Biochemist: The target is an archaeal RNA 2',3'-cyclic phosphodiesterase: MLRSFIAIDVEKTDKIEKFWKEVSEAGADLKMVEMENLHITLKFLGSTDEKKIDEIESVMRKSIKGMQPFVVKLRGVGFFPNERKIRVIWIGIEDEGKLAKIAKDMEEGLARIGFSREEKEFSPHLTIARVKSQRKKENLLRIIDKYRRFEFGEIEVSNIRLKKSELTPKGPIYTTLREVKLG

The starting minibinder, of 67 residues, is: MPKYVPSRVQEELEHILADYLADGGDIKDFKEWALKNYGDLDEFAKLFSSGEYTFEDAVDFFLEELR

Co-folded model of the target and the binder:
């Protein structure tokens, strides 16, 4: 058994890095997502039987069948769950519902091979930091307000990847197990 | 009886565990520590599920999946 998730990897940009650095320097108690690990999660699989990897890849291919590469907008920032308890800080994604369609089709296929369904609609985001306590959260809220409608630019979605996640004392290590390309 | 836990909550618990271990935590003590330090994640989980489960349920499910 290994631990896995399906995602779109995101290359850092100057604008993403600007926000990332401001958050990292806020003096709050947080763990930054390393720049090389930036991604948009489509489905977290968790414990994954290695014998199912070929079937997972087949589901991934079916979920994007007939789709050409497309562009999504990175706009605004936010957090989960609320202002009283900030736990995750993210950059927003506007994609006209294409990511949600992929995630829904993929979830249907994954359910047939034993992976649980989600009960809520998919809402894409780009996580940049996780907050470990509420110390100095006022500094985070000020930065979030500054960037609330900021335009980070666009990214091209040209592939989706099945990723292995390994927990280490230095943080998670992500390895690409499979990649399927749009087009 | 297995309890349903949203995959997003499981993903967040993976990162919480990684940080706990990096800070010198012992896996056998993780549950008690997590309940004390992150017990408010029930609100977080409700953003991603309409099912009824507690943060303790989510931690139990997550730790069982690691075994």

Where does it sit?

Structural biologist: Every structure and effect described here is computed, not measured. Binder helix 1 lies across target strands bearing R3, T41, F44, H125 and R130. Helix 2 meets target F80 and R87, and the binder's N-terminal loop runs beside target S116 and R117. Each design is compared with its parent, the best so far, and only mutations from an improved design carry forward.

Biochemist: What does N37->R do, in binder helix 2?

Structural biologist: The backbone of N37 hydrogen-bonds to target R87. Predicted binding is essentially unchanged, so the parent stays. Arginine reaches the backbone of target K132, but binder Y38 and D40 lose interactions with target R87, perhaps cancelling the gain.

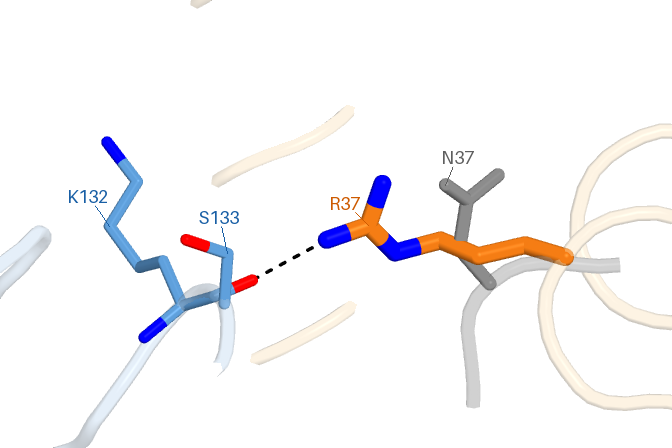
N37->R is shown near target K132 and S133, with the old side chain gray, the new one orange and target residues blue. Only one of the repeated predictions is pictured each time, with dashes for its possible hydrogen bonds; the description keeps to bonds found in a majority of the models.

Biochemist: And L41->F/F48->R, in the same helix?

Structural biologist: L41 grazes target R87, while F48 rests on target F80. The pair is predicted to boost binding greatly and becomes the parent. F41 packs against target F80, P81 and R87, and R48 forms a salt bridge with target E118 and a hydrogen bond to the E121 backbone. Either mutation, or both, could be responsible.

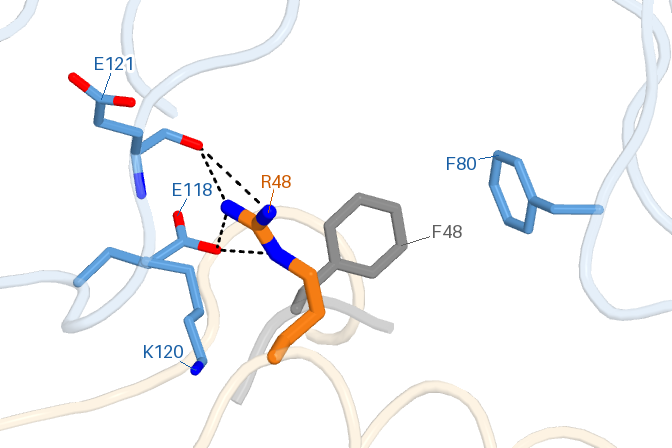
F48->R is shown with target F80, E118, K120 and E121.

Biochemist: What about R48->K?

Structural biologist: That replaces the arginine holding target E118 and E121, and is expected to reduce affinity sharply. Lysine finds no lasting partner. Positive charge alone seems insufficient, and arginine's longer reach and multiple hydrogen-bond donors may matter.

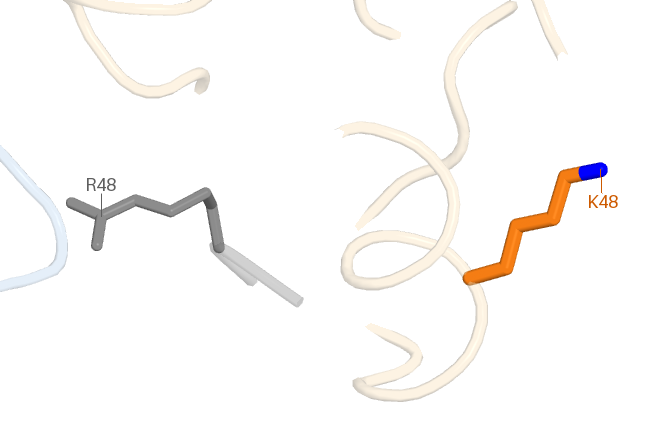
R48->K is shown with the old binder laid onto the new pose.

Biochemist: How does R8->I fare, in helix 1?

Structural biologist: R8 lies against target F80 and H125, hydrogen-bonding to the latter. The design comes out ahead in the prediction and is the new parent. Isoleucine keeps both packing contacts without the bond, probably suiting these rings better than a charged group does. Elsewhere, binder E11 gains a bond to target H39, though R48 loses its polar links.

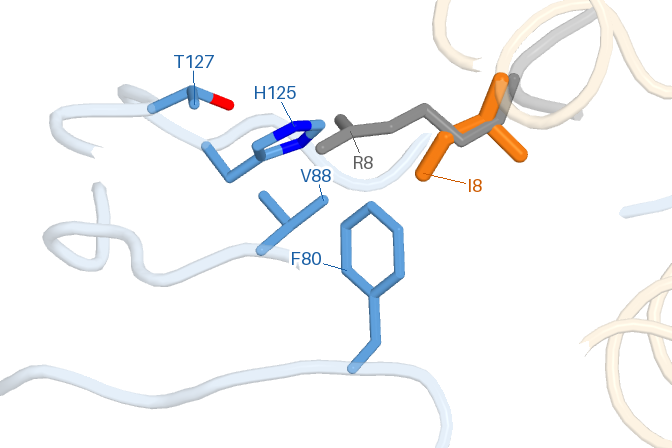
R8->I is shown among target F80, V88, H125 and T127.

Biochemist: What about Y20->H/F44->L?

Structural biologist: Y20, in helix 1, has no stable target contact, and the binder's F44, in helix 2, touches target F80 and P81. The pair is expected to enhance affinity, and both mutations carry forward. H20 also lacks a partner, while L44 keeps target F80. Binder K3 gains a backbone bond to target R117, and binder E14 bonds to target S165. The binder may settle better, but neither mutation can be credited alone.

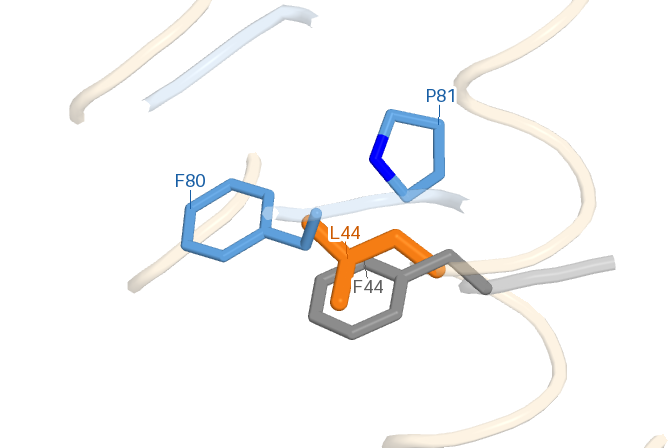
Binder F44->L is shown beside target F80 and P81.

Biochemist: And E12->P/L47->Q?

Structural biologist: E12, in helix 1, contacts target F80 and V88 and pairs with R130. L47, in helix 2, only brushes target K120. This design is predicted to impair binding. Q47 stays peripheral, and P12 hardly reaches target R130. Losing the salt bridge and putting proline inside a helix are plausible costs.

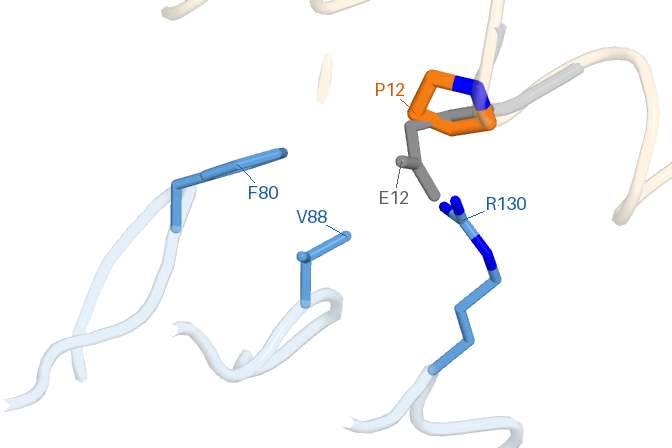
E12->P is shown with target F80, V88 and R130.

Biochemist: What happens with E14->R/L47->Y?

Structural biologist: E14, in helix 1, forms a salt bridge with target R3, bonds to S165 and touches target F44 and L167. L47 again skims target K120. The design falls far behind in the prediction, and the pose shifts. Y47 reaches target F80 and R14 bonds to the target S165 backbone, but R14 also sits near target R3, so charge repulsion probably contributes.

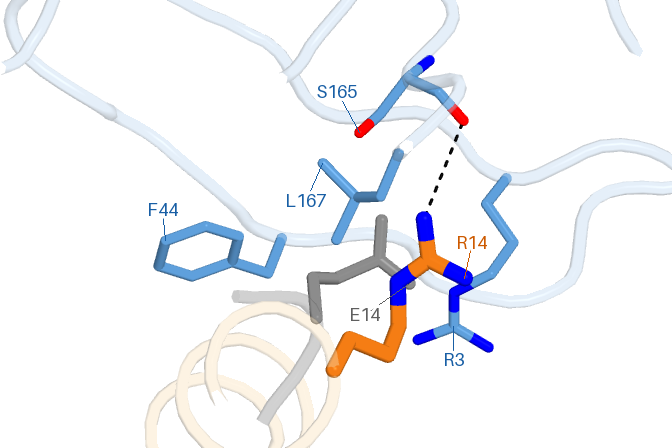
E14->R is shown with target R3, F44, S165 and L167.

Biochemist: And A18->Y/R48->W?

Structural biologist: A18, in helix 1, lightly touches the target loop around P169. In this parent, R48 lies against target K120 and again bonds to the E121 backbone. The pair is predicted to diminish binding severely. Y18 packs extensively along target T168 to P172, and W48 meets target F80. However, the E121 bond goes, as do the backbone bonds from binder K3 and V5 to target R117. Those losses may outweigh the added packing.

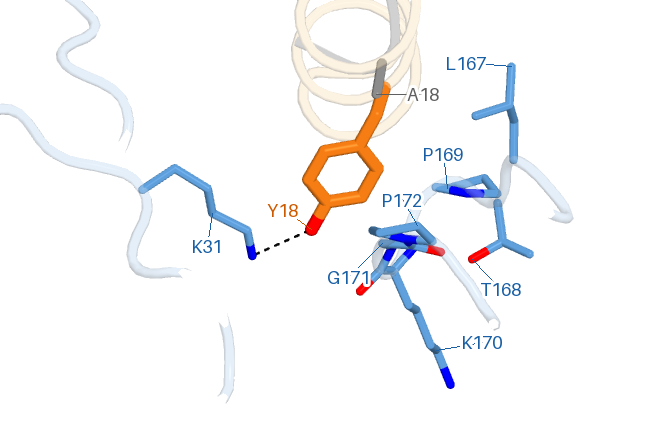
A18->Y is shown with target K31 and L167 through P172.

Biochemist: What about S50->N, in the loop after helix 2?

Structural biologist: S50 just grazes target E119. The mutation is predicted to be harmless but brings no advantage, so serine stays. Asparagine hydrogen-bonds to target E119 and K120, possibly just replacing bonds to water.

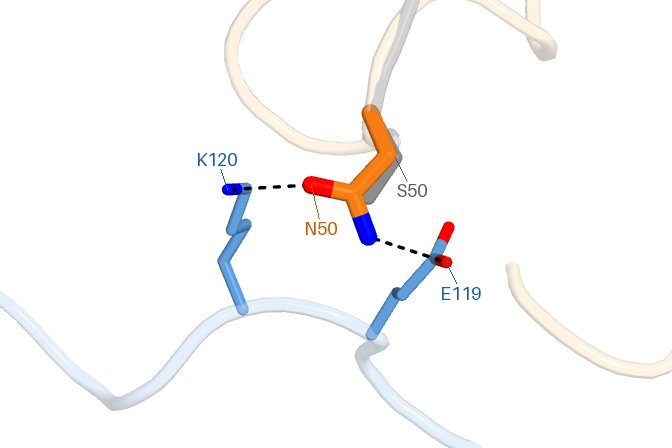
S50->N is shown beside target E119 and K120.

Biochemist: What does E11->Q do, in helix 1?

Structural biologist: E11 hydrogen-bonds to target H39 and T41 and rests against target F44. The mutation is expected to reduce affinity. Glutamine keeps the T41 bond and F44 contact but loses H39. Since the size is similar, the carboxylate itself appears to matter.

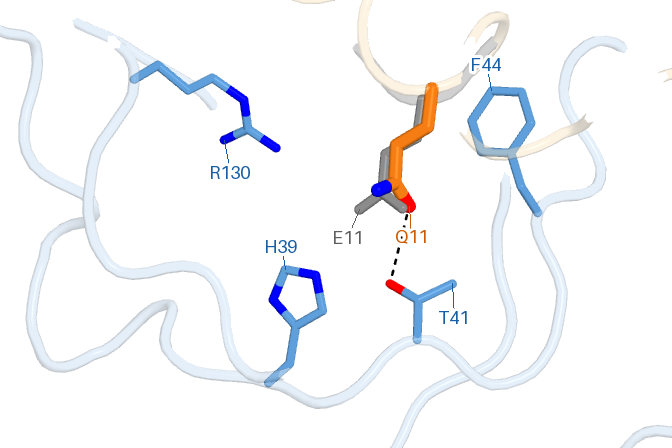
E11->Q is shown with target H39, T41, F44 and R130.

Biochemist: And V5->N/R48->L?

Structural biologist: V5, in the N-terminal loop, touches target S116 and pairs backbones with R117, while R48 engages target K120 and E121. This design comes out behind in the prediction. N5 keeps the backbone bond but loses the packing, and L48 keeps target K120 but cannot bond to E121. Either loss could explain it.

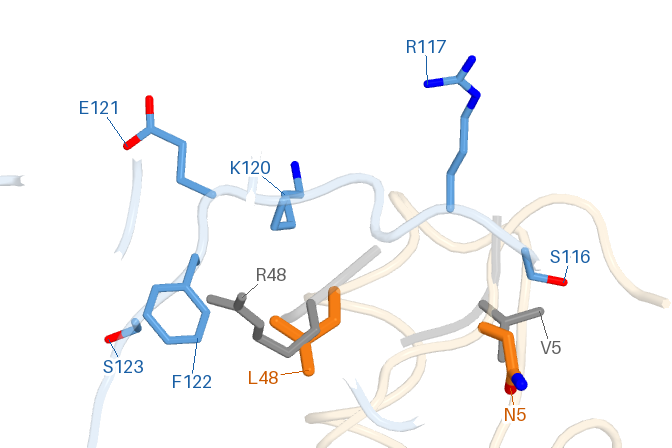
V5->N/R48->L is shown with target S116, R117 and K120 through S123.

Biochemist: How about S49->N, just past helix 2?

Structural biologist: S49 makes only glancing contact with target E119 and K120. The mutation is predicted to be very harmful. Asparagine is equally marginal, yet binder K3 and E14 lose their bonds to target R117 and S165. The local contacts don't explain so large an effect.

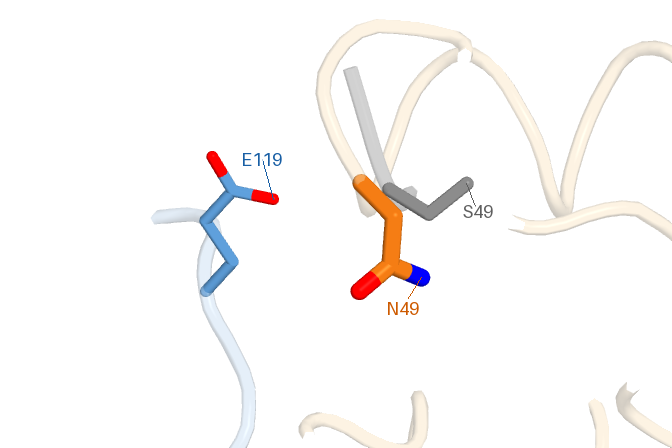
S49->N is shown near target E119.

Biochemist: And E11->N/S50->N?

Structural biologist: E11 bonds to target H39 and T41, and S50 sits at the edge of target E119. The pair is predicted to impair binding. N11 still touches target F44 but makes neither bond, and N50 scarcely engages the target. Because S50->N alone is neutral, the shorter, uncharged residue at 11 is the likelier cause.

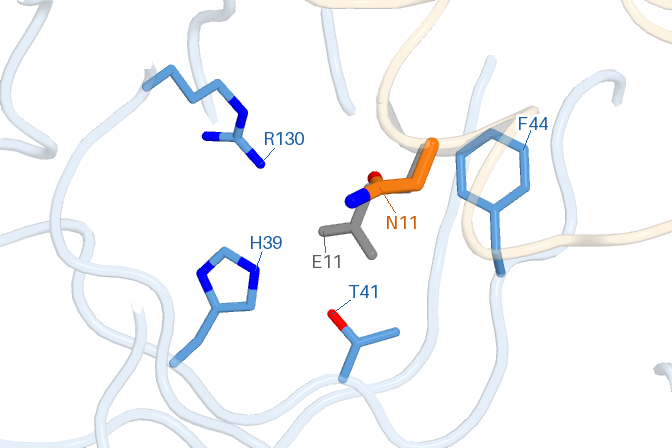
E11->N is shown with target H39, T41, F44 and R130.

Biochemist: What about E11->D/Y38->M?

Structural biologist: Alongside E11's bonds to target H39 and T41, this involves Y38 in helix 2, which leans on target R87. The design is expected to reduce affinity greatly. No reliable pose emerges, so there are no contacts to interpret. Aspartate may be too short, but the tyrosine's loss could also contribute.

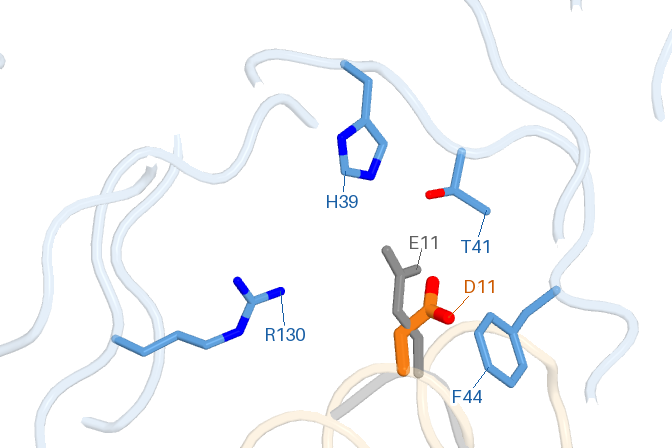
E11->D is laid onto the parent's pose beside target H39, T41, F44 and R130.

Biochemist: And Y4->T/E65->A?

Structural biologist: Y4, in the N-terminal loop, lies along target R117, E118 and E119. E65, in helix 3, touches target S47 and bonds to it through the backbone. The pair is predicted to diminish binding. T4 retains only target E119, and A65 only the backbone bond, suggesting that the smaller side chains give up useful packing.

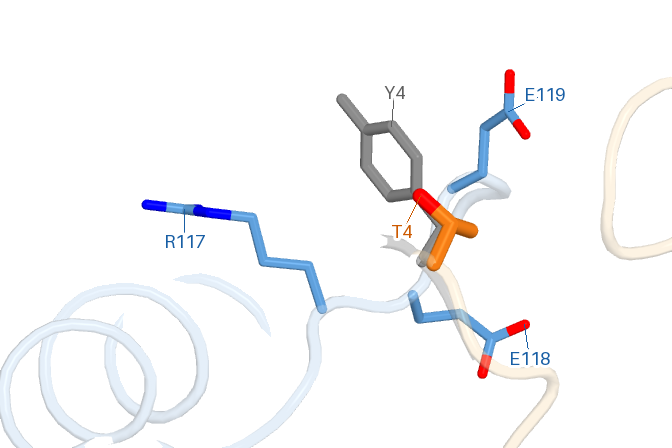
Y4->T is shown with target R117, E118 and E119.

Biochemist: What does E11->L do?

Structural biologist: It replaces the glutamate bonded to target H39 and T41, and comes out far behind in the prediction. Leucine packs against target T41 and F44 but forms neither hydrogen bond. Filling this polar spot is apparently not enough.

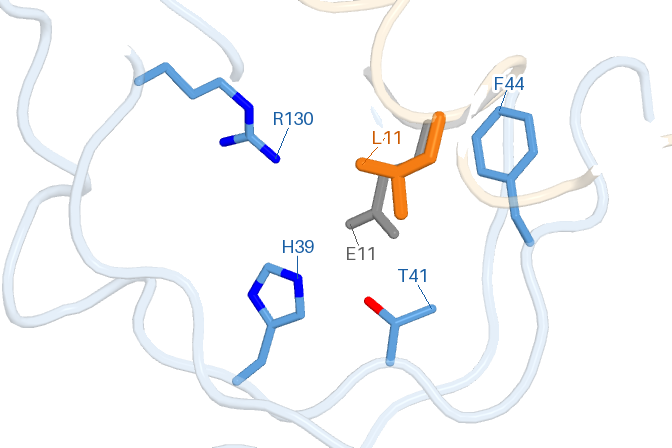
E11->L is shown with target H39, T41, F44 and R130.

Biochemist: Which design is best overall?

Structural biologist: The one carrying R8->I/Y20->H/L41->F/F44->L/F48->R, which is predicted to improve binding greatly over the start: MPKYVPSIVQEELEHILADHLADGGDIKDFKEWALKNYGDFDELAKLRSSGEYTFEDAVDFFLEELR

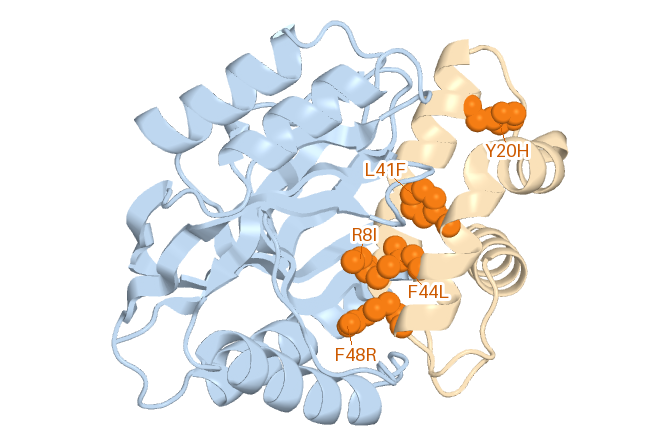
The final complex shows the target in pale blue and the binder in pale orange, with mutated side chains as orange spheres.

Biochemist: So what does this target want from a binder?

Structural biologist: In helix 1, the predictions favor glutamate at 11 for target H39 and T41, and hydrophobic isoleucine at 8 against target F80 and H125. They also favor glutamates at 12 and 14, opposite target R130 and R3, though that evidence comes from paired mutations. In helix 2, they prefer arginine at 48 beside target K120 and E121. With less certain individual credit, they support F41 and L44 near target R87 and F80, and Y4 and V5 along the target's R117 loop.

They disfavor replacing binder E11 or R48, even with similar residues, and placing asparagine at 49. Proline at 12 and positive charge at 14 also look risky, and extra contacts alone do not ensure better predicted binding.